Reshaping a minibinder for a restriction-modification specificity protein

The surface this binder covers is a largely hydrophobic patch, built from helices and a neighboring loop and bordered by charged side chains. It belongs to a bacterial type I restriction-modification DNA specificity domain-containing protein. The binder is a helical miniprotein of 71 residues. All structures and binding outcomes here come from computation, and none is measured.

Target sequence: MGKYSNQVKTNEAWLPMIPSQWELKKIKWSFKERSEKGYPDEPLLVASQNMGVVPKNVYGKRTVEALKDLDKLKLVKVGDYVVSLRSFQGGIEYAYYQGIISPAYTIMRPNPDFCSAYYKFLFKSAPFIKLLTTCVTGIREGQNIDYGKLKNHYIPVPPRAEQNQIVRFLDWKVSEIGCVKSFV

Starting binder: MTKEEERDLATLLISLIQAISSPDEDEEDKLTFDDVISVLSNDKNLRRVMKYMREHGGNTRDFIKELKKEQ

Predicted starting complex, target first:
Amino acid sequence: MGKYSNQVKTNEAWLPMIPSQWELKKIKWSFKERSEKGYPDEPLLVASQNMGVVPKNVYGKRTVEALKDLDKLKLVKVGDYVVSLRSFQGGIEYAYYQGIISPAYTIMRPNPDFCSAYYKFLFKSAPFIKLLTTCVTGIREGQNIDYGKLKNHYIPVPPRAEQNQIVRFLDWKVSEIGCVKSFV
Amino acid sequence: MTKEEERDLATLLISLIQAISSPDEDEEDKLTFDDVISVLSNDKNLRRVMKYMREHGGNTRDFIKELKKEQ
């Protein structure tokens, strides 16, 4: 009678119950932090509340920021997740583009054994966003997500077939309504 | 779809998938994952469930069961 076969025995208030065929895994077991620098020629990315993590020129702004120390920015690859600095406004954003971003962001590369696309929907769910509000380090107005706290929380991992069905269904419904998702 | 609607949809599916296997239900009375996908694939039903979720605080399991019976 394992903890994983029938019910979640957890301190996770946001995760009351999962189907018996699902697993629980810590975020740090599903993702690894990416901290790769030295790619100054990669496109500069911006974190946008409306469009997620996109190239600056795709975001629609014409301004040029100071372009020094680009070699100190962090590389983001397609399929990575970028942890927003503020827990309740952006949460965790899926990277549709490769590029470089401020080193203040935490970048999570998915374990290649998991369906990356499933997590983009999990991370946008209201219960998960509520979890993010408990994983902060700053003062009230400037609170940042504390990845050190977040990475030890558990997330549900459905069987691969169910992950694929979730992704297929949600991608279909999102595309019907004209979400920003095939920008380039 | 607005970003708010997208979040509601993600929340709905995750919540329902988390609740699909009740420990105390008979197998014949379970709302399966396939049942949920079948019901929500109909756009009218999807909108009704999302409206219901907003009005009743996110407990949509019994409402989805009723919609399944209407199919």
């Amino acid at each position: 009678m394992g903890k994983y076969s029938n019910q979640v025995k957890t301190n996770e208030a946001w995760l009351p119950m999962i189907p018996s065929q699902w697993e629980l895994k810590k975020i740090k077991w599903s993702f690894k932090e990416r901290s790769e620098k030295g790619y100054p020629d990669e496109p500069l990315l911006v974190a946008s509340q409306n469009m997620g993590v996109v190239p600056k020129n795709v975001y629609g702004k014409r301004t040029v920021e100071a372009l020094k120390d680009l070699d100190k920015l962090k590389l983001v690859k397609v399929g990575d997740y970028v942890v927003s600095l503020r827990s309740f406004q952006g949460g965790i954003e899926y990277a549709y583009y490769q590029g470089i971003i401020s080193p203040a962001y935490t970048i999570m590369r998915p374990n290649p054994d998991f369906c990356s696309a499933y997590y983009k929907f999990l991370f946008k769910s209201a219960p998960f966003i509520k979890l993010l509000t408990t994983c902060v380090t700053g003062i009230r107005e400037g609170q940042n997500i504390d990845y050190g706290k977040l990475k030890n929380h558990y997330i549900p991992v459905p069987p691969r077939a169910e992950q694929n069905q979730i992704v297929r269904f949600l991608d279909w419904k999102v595309s019907e309504i004209g979400c920003v998702k095939s920008f380039v | 779809m607005t970003k708010e609607e997208e979040r509601d949809l993600a929340t709905l599916l995750i919540s329902l998938i988390q609740a699909i296997s009740s420990p105390d239900e008979d197998e014949e009375d379970k709302l399966t994952f396939d049942d949920v996908i079948s019901v929500l694939s109909n756009d009218k039903n999807l909108r009704r469930v999302m409206k219901y979720m907003r009005e009743h605080g996110g407990n949509t399991r019994d409402f989805i069961k009723e919609l399944k019976k209407e199919q």

Mutations are always in the binder. Each mutant is built from and compared with the reference, the best design so far, which at first is the starting binder.

How does Pro23Asn change affinity for the target? Pro23 sits in a loop after the first helix and just brushes target Gln7.

Result: It probably lowers it, and the reference stays. The model cannot place this mutant reliably. So faint a contact explains little, but proline's rigid ring may help shape the loop.

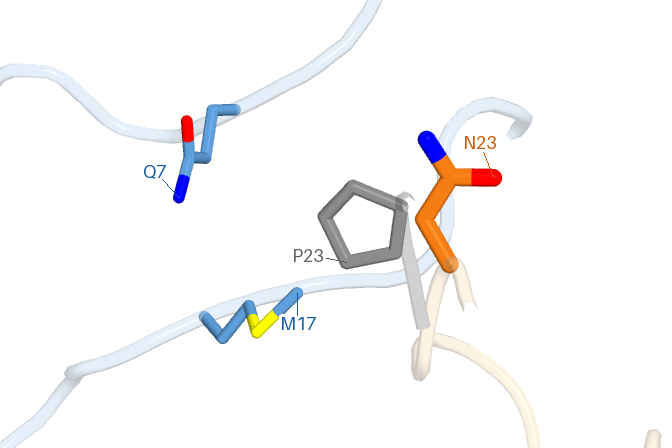
Pro23Asn laid onto the reference pose near target Gln7 and Met17, with the old side chain gray, the new one orange and target residues blue. The close-ups each come from a single predicted structure, whose polar contacts are dashed; the text counts only contacts that most of the models share.

Does Arg7Val/Thr11Ile loosen the binder's hold? In the first helix, Arg7 rests against target Ile129, while Thr11 touches target Ala126 and Pro127 and hydrogen bonds to the Ala126 backbone.

Result: Yes, the predicted hold is weaker, and both mutations are dropped. No dependable complex emerges. Isoleucine lacks threonine's hydroxyl for that hydrogen bond, though the shorter valine could also be responsible.

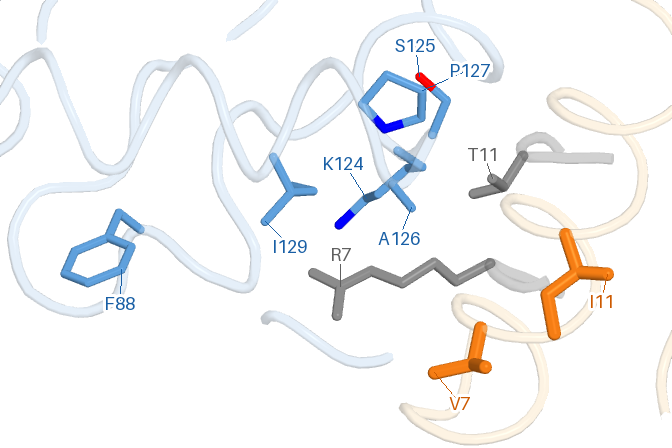
Arg7Val and Thr11Ile near target Ala126, Pro127 and Ile129.

What effect does Ala10Ser/Phe33Leu have on affinity? Ala10, in the first helix, touches target Lys124. Phe33, in the second, lies against target Glu162, Gln165 and Ile166.

Result: Predicted affinity increases greatly, and this mutant becomes the reference. Ser10 adds a contact with target Phe121, Leu33 keeps the phenylalanine's partners, and binder Leu12 and Leu13 reach target Phe169 and Tyr118, respectively. The smaller leucine may let the helices settle more comfortably, but neither mutation can be credited alone.

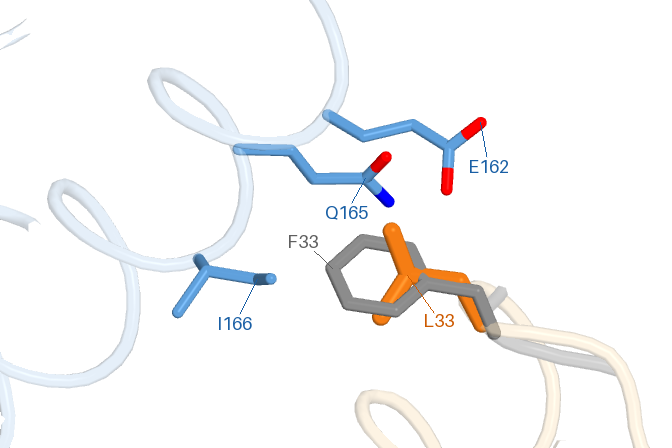
Phe33Leu beside target Glu162, Gln165 and Ile166.

What happens to predicted affinity with Thr2Ser/Ile20Met/Asp34Glu? Thr2, near the chain's start, has no lasting target contact. Ile20, in the first helix, meets target Pro19 and Trp22, and Asp34, in the second, hydrogen bonds to target Gln165.

Result: Predicted affinity falls, so the reference stands. Ser2 grazes target Lys181 and Met20 keeps the same neighbors, but Glu34 loses its hold on Gln165. The longer acid may be poorly placed for that hydrogen bond, which is one plausible cause.

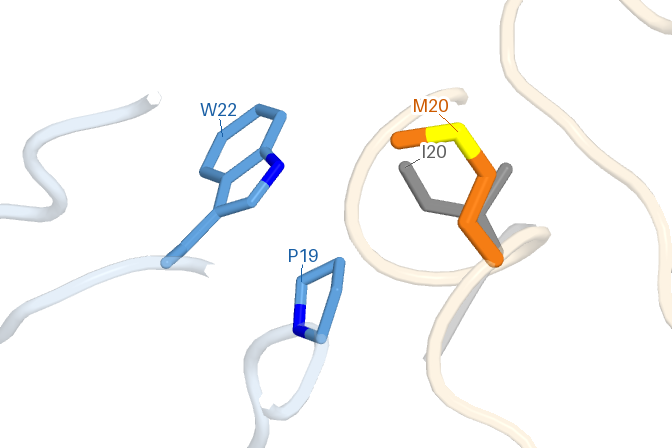
Ile20Met beside target Pro19 and Trp22.

Does the Leu13His mutant gain or lose affinity? Leu13, midway along the first helix, nestles among target Tyr118, Phe121, Leu122 and Ile166.

Result: It gains predicted affinity and becomes the reference. His13 hydrogen bonds to target Tyr118 while touching that residue, Leu122, Ile166 and Leu170. Binder Glu6 also gains a salt bridge to target Lys124, though Thr11 loses its hydrogen bond. Histidine likely suits this pocket because its ring can both fill space and pair with the tyrosine's hydroxyl.

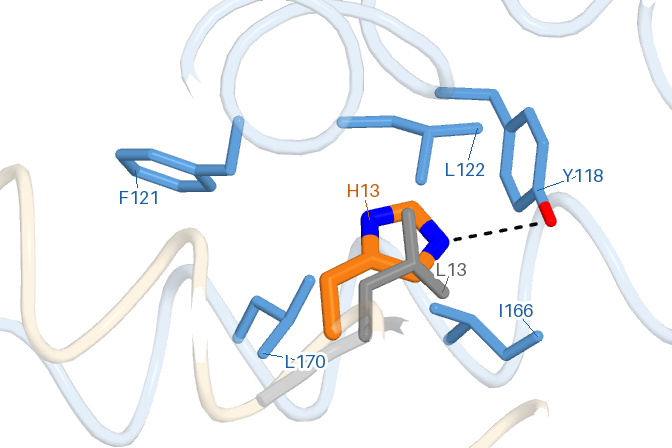
Leu13His among target Tyr118, Phe121, Leu122, Ile166 and Leu170.

Would the binder fare better or worse against the target with Asp43Gln/Lys51Arg? Both positions are in the third helix, where Asp43 sits near the similarly negative target Glu176 and Lys51 makes no persistent target contact.

Result: Neither, as predicted affinity is about the same, and the reference is kept. Gln43 only skims target Glu176 and Val180, and Arg51 finds no regular partner. Any repulsion relieved at this edge seems to matter little.

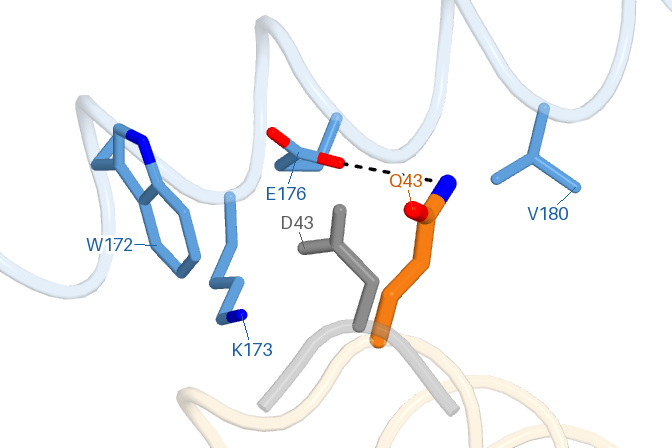
Asp43Gln near target Trp172, Lys173, Glu176 and Val180.

How does Ser21Asp/Leu46Ala change affinity? Ser21 ends the first helix against target Met17 and Ile18, and Leu46, in the third helix, leans on target Lys173.

Result: It probably lowers it sharply, and the mutant is set aside. The binder moves on the target, both new residues make only glancing contact, and binder Glu6 loses its salt bridge. A charge is likely unwelcome beside that greasy loop, and alanine may be too short to cover the lysine.

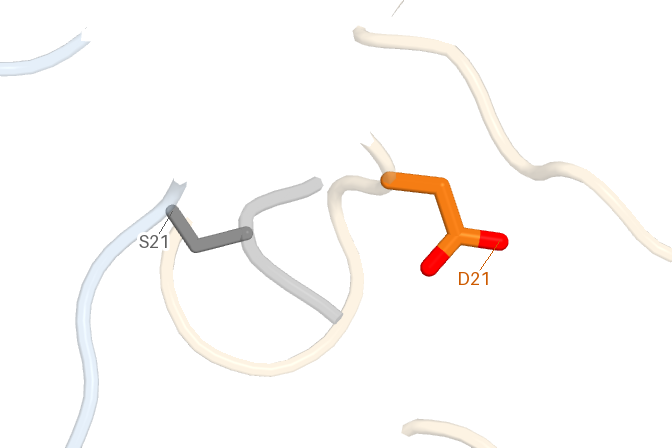
Ser21Asp, with the old binder laid onto the new pose and no target residue near enough to draw.

Does His13Tyr/Leu33Met weaken the hold? His13 hydrogen bonds to target Tyr118 within its pocket, and Leu33 touches target Glu162, Gln165 and Ile166.

Result: Yes, the predicted hold is much weaker, and the reference is unchanged. The binder sits differently, with Tyr13 still in the pocket but lacking the hydrogen bond, and Met33 no longer touching Glu162. The larger ring may force this adjustment, although methionine could contribute.

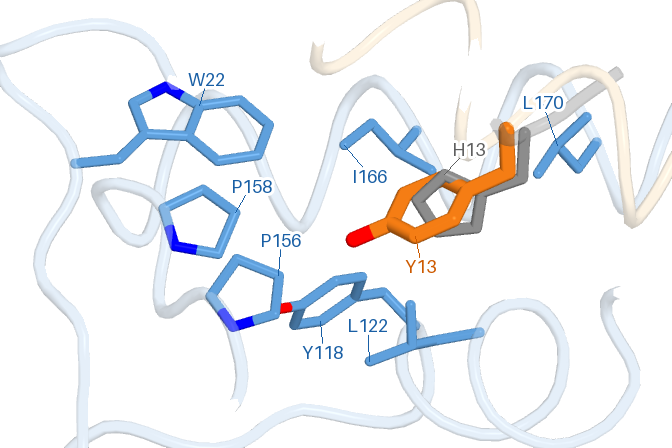
His13Tyr near target Tyr118, Leu122, Ile166 and Leu170.

What does Glu6Arg/Leu33Glu do to affinity? Glu6, in the first helix, forms a salt bridge with target Lys124 but also lies near the negative target Glu93. Leu33 covers target Glu162, Gln165 and Ile166.

Result: Predicted affinity decreases steeply, and neither mutation is kept. The model finds no convincing arrangement. Either charge could be at fault, since Arg6 would face a positive lysine and Glu33 would crowd another glutamate and a hydrophobic isoleucine.

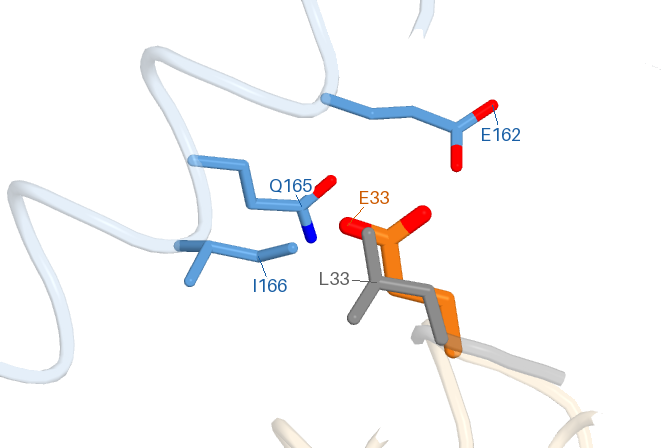
Leu33Glu laid onto the reference pose beside target Glu162, Gln165 and Ile166.

How does predicted affinity respond to Ser21Ala/Ser22Thr? Ser21 touches target Met17 and Ile18, and Ser22, in the following loop, uses its backbone to hydrogen bond with target Gln7.

Result: Predicted affinity rises, making this the new reference. Ala21 keeps both neighbors and adds target Pro19, while Thr22 gives up the hydrogen bond and lightly touches Met17. A small nonpolar side chain plausibly suits this stretch, in keeping with the aspartate mutant, though threonine's share is unknown.

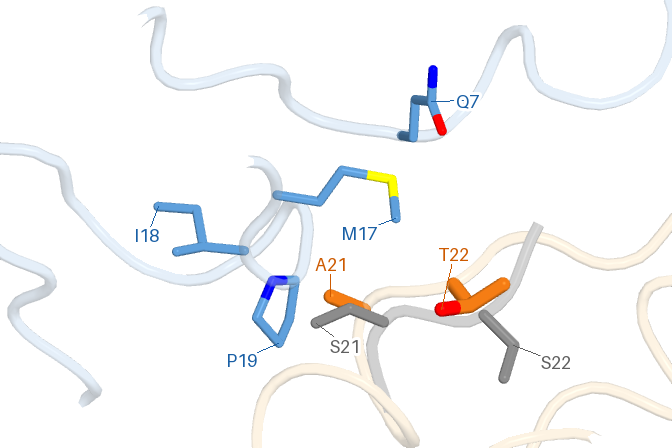
Ser21Ala and Ser22Thr near target Gln7, Met17, Ile18 and Pro19.

Does Leu12Glu/Leu33Arg gain or lose affinity? Leu12, in the first helix, lies against target Phe169 and Leu170, and Leu33 against target Glu162, Gln165 and Ile166.

Result: It loses a great deal of predicted affinity and is discarded. Its placement on the target is uncertain. Both mutations put charges against hydrophobic surface, where shedding water is costly, and the chance to pair arginine with Glu162 apparently does not compensate.

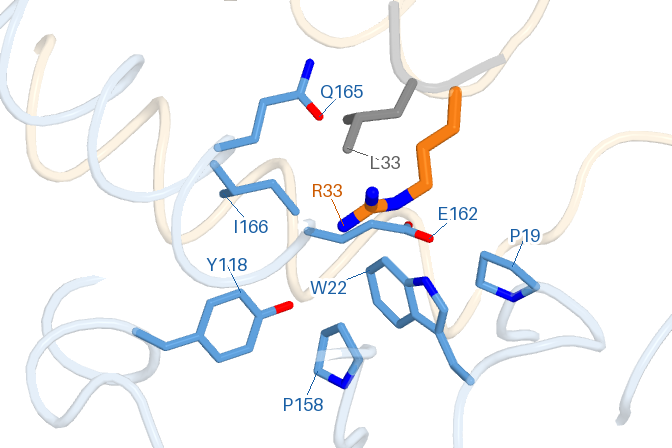
Leu33Arg laid onto the reference pose near target Glu162, Gln165 and Ile166.

Would this be a better or a worse binder with Glu5Asp/Leu33Ile/Asp43Arg? Glu5, early in the first helix, touches target Ile177 and forms a salt bridge with target Lys181. Leu33 occupies its site by target Ile166, and Asp43, still near target Glu176, pairs with target Lys173 in this reference.

Result: Much worse, by prediction, so the reference remains. Asp5 and Arg43 make only faint contacts, and both salt bridges disappear. Ile33 keeps leucine's partners. The lost charge pairs may explain the drop, but isoleucine's different branching could matter too.

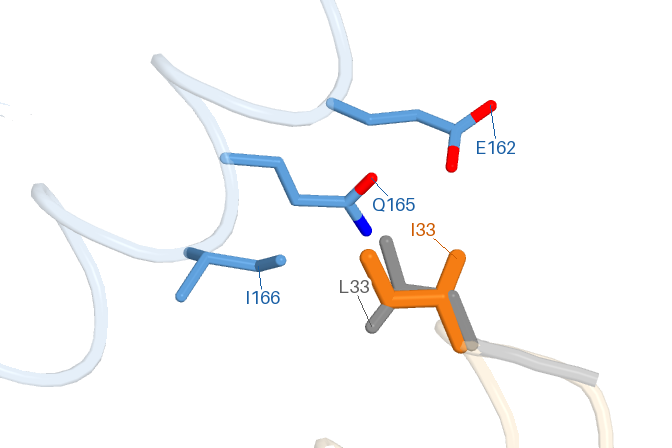
Leu33Ile beside target Glu162, Gln165 and Ile166.

How does Ile17Val/Leu33Gln change affinity? Ile17, in the first helix, fits among target Leu15, Trp22 and Leu122, while Leu33 meets target Glu162, Gln165 and Ile166.

Result: It probably lowers it a long way, and both mutations are left behind. No binding geometry is modelled with confidence. Valine may leave a gap in the hydrophobic cluster, and glutamine brings a polar amide to a spot that leucine covered.

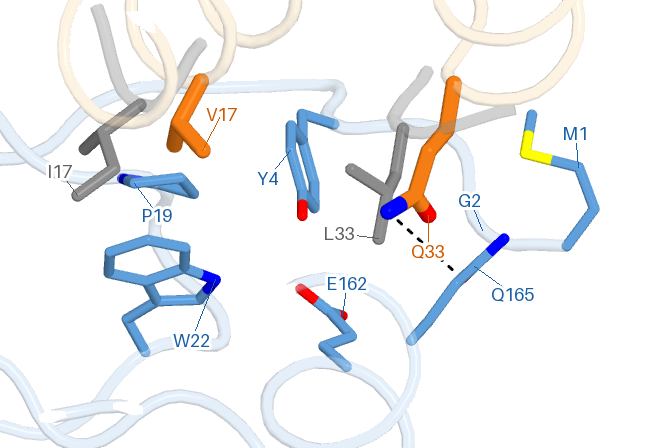
Ile17Val and Leu33Gln with target residues including Pro19, Trp22, Glu162 and Gln165.

Does Leu12Ile/His13Tyr reduce the binder's hold? Leu12 touches target Phe169 and Leu170, and His13 makes its hydrogen bond to target Tyr118.

Result: Yes, the predicted hold is greatly reduced, and the reference stays. Ile12 loses Phe169 and scarcely reaches Leu170, and binder Ile17 loses target Leu122. Tyr13 does hydrogen bond to Tyr118 here, so that bond alone is not enough. Both tyrosine mutants fare badly, suggesting that the ring is too bulky, though each carries another mutation.

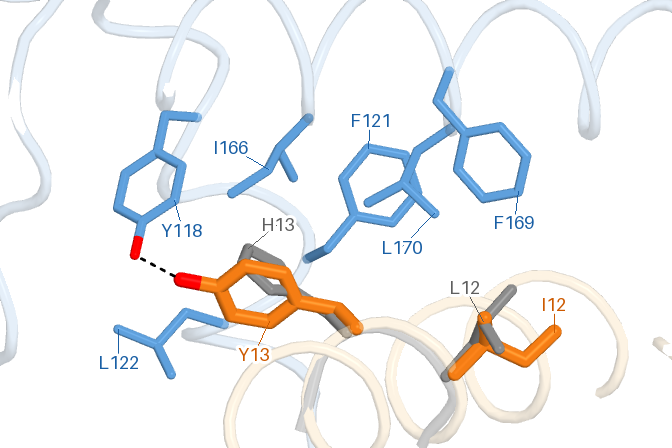
Leu12Ile and His13Tyr near target Tyr118, Phe121, Leu122, Phe169 and Leu170.

What is the effect of Ser10Leu/Pro23Glu? In this reference, Ser10 touches target Ser125 and Pro23 rests on target Gln7.

Result: Predicted affinity decreases markedly, and the mutant is not kept. Leu10 contacts target Phe121, Glu23 just grazes target Asn6, and contacts around the binder's N terminus rearrange. Leucine may be too large for a site that accepts alanine and serine, and losing the proline may again unsettle the loop.

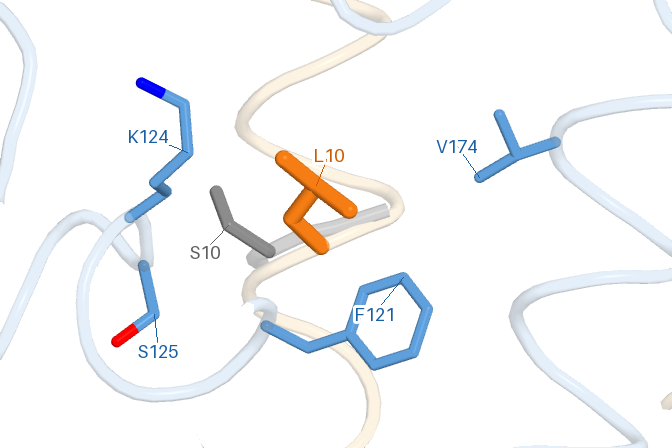
Ser10Leu near target Phe121, Lys124, Ser125 and Val174.

How does predicted affinity change with Arg7Gln/Ile14Val/Lys30Arg? Arg7 now has no consistent target contact. Ile14, also in the first helix, touches target Trp14, Leu122, Ser125 and Pro127, and Lys30, in a loop, brushes target Asn6.

Result: Predicted affinity rises, and this mutant takes over as the reference. Gln7 meets target Ala126, Val14 retains Trp14 and Pro127, and Arg30 stays as marginal as the lysine. Binder Thr11 regains its hydrogen bond to the Ala126 backbone. Glutamine at 7 and the smaller valine at 14 may help the helix seat there, but their contributions cannot be separated.

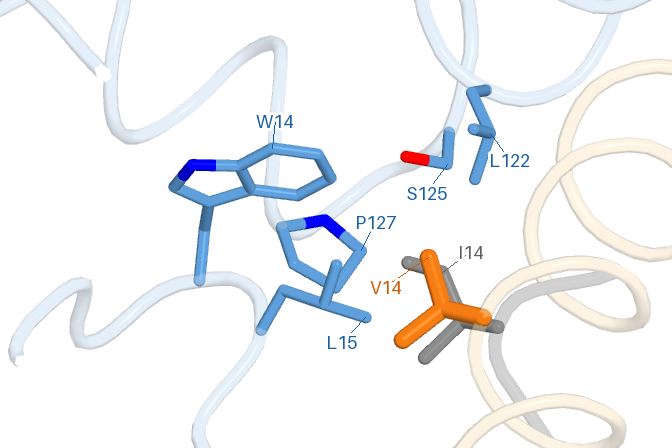
Ile14Val near target Trp14, Leu15, Leu122, Ser125 and Pro127.

Does Gln7Met/Leu33Pro gain or lose affinity? Binder Gln7 lies against target Ala126, and Leu33 against target Glu162, Gln165 and Ile166.

Result: It loses heavily in predicted affinity, and the reference holds. The model settles on no trustworthy complex. Proline lacks a backbone amide hydrogen and may distort the second helix, although methionine cannot be cleared.

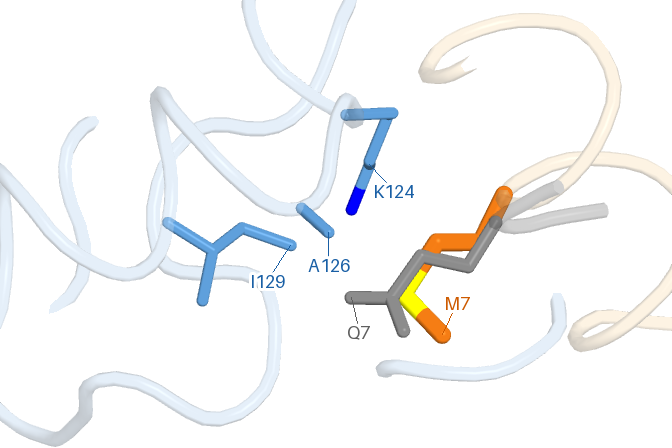
Gln7Met near target Lys124, Ala126 and Ile129.

The best design overall carries Arg7Gln/Ala10Ser/Leu13His/Ile14Val/Ser21Ala/Ser22Thr/Lys30Arg/Phe33Leu. It is predicted to bind far better than the starting binder, with a confidently modelled interface.

Final binder: MTKEEEQDLSTLHVSLIQAIATPDEDEEDRLTLDDVISVLSNDKNLRRVMKYMREHGGNTRDFIKELKKEQ

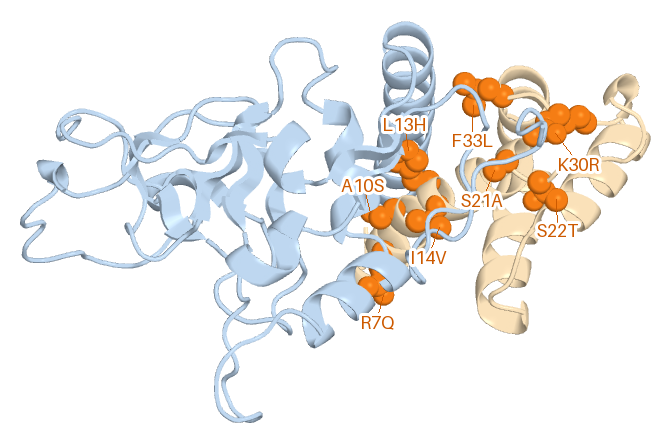
The whole final complex, with the target pale blue, the binder pale orange and side chains that differ from the start as orange spheres.

So what does this target want? The predictions favor a closely fitted first helix, with histidine at binder position 13 to hydrogen bond with target Tyr118 and fill the pocket around it. This is the only gain traced to a single mutation. Around it they favor small residues at 10 and 21, leucine at 12, valine at 14, and isoleucines at 17 and 20 against target Trp22. Binder Gln7 and Thr11 suit the surface at target Ala126, and proline is preferred at 23.

On the second helix, the predictions favor leucine at 33 against target Ile166. Every mutant replacing that leucine fares far worse, though always with other mutations present. Binder Ile37 and Leu40 cover target Phe169, and Asp34 hydrogen bonds to target Gln165. At the rim, binder Glu5 pairs with target Lys181 and Leu46 rests on target Lys173, while position 43 appears to tolerate glutamine.

The predictions argue against charges at binder positions 12, 21 and 33, extra bulk at 10 and 13, proline in the second helix, and positive side chains facing the target's lysines.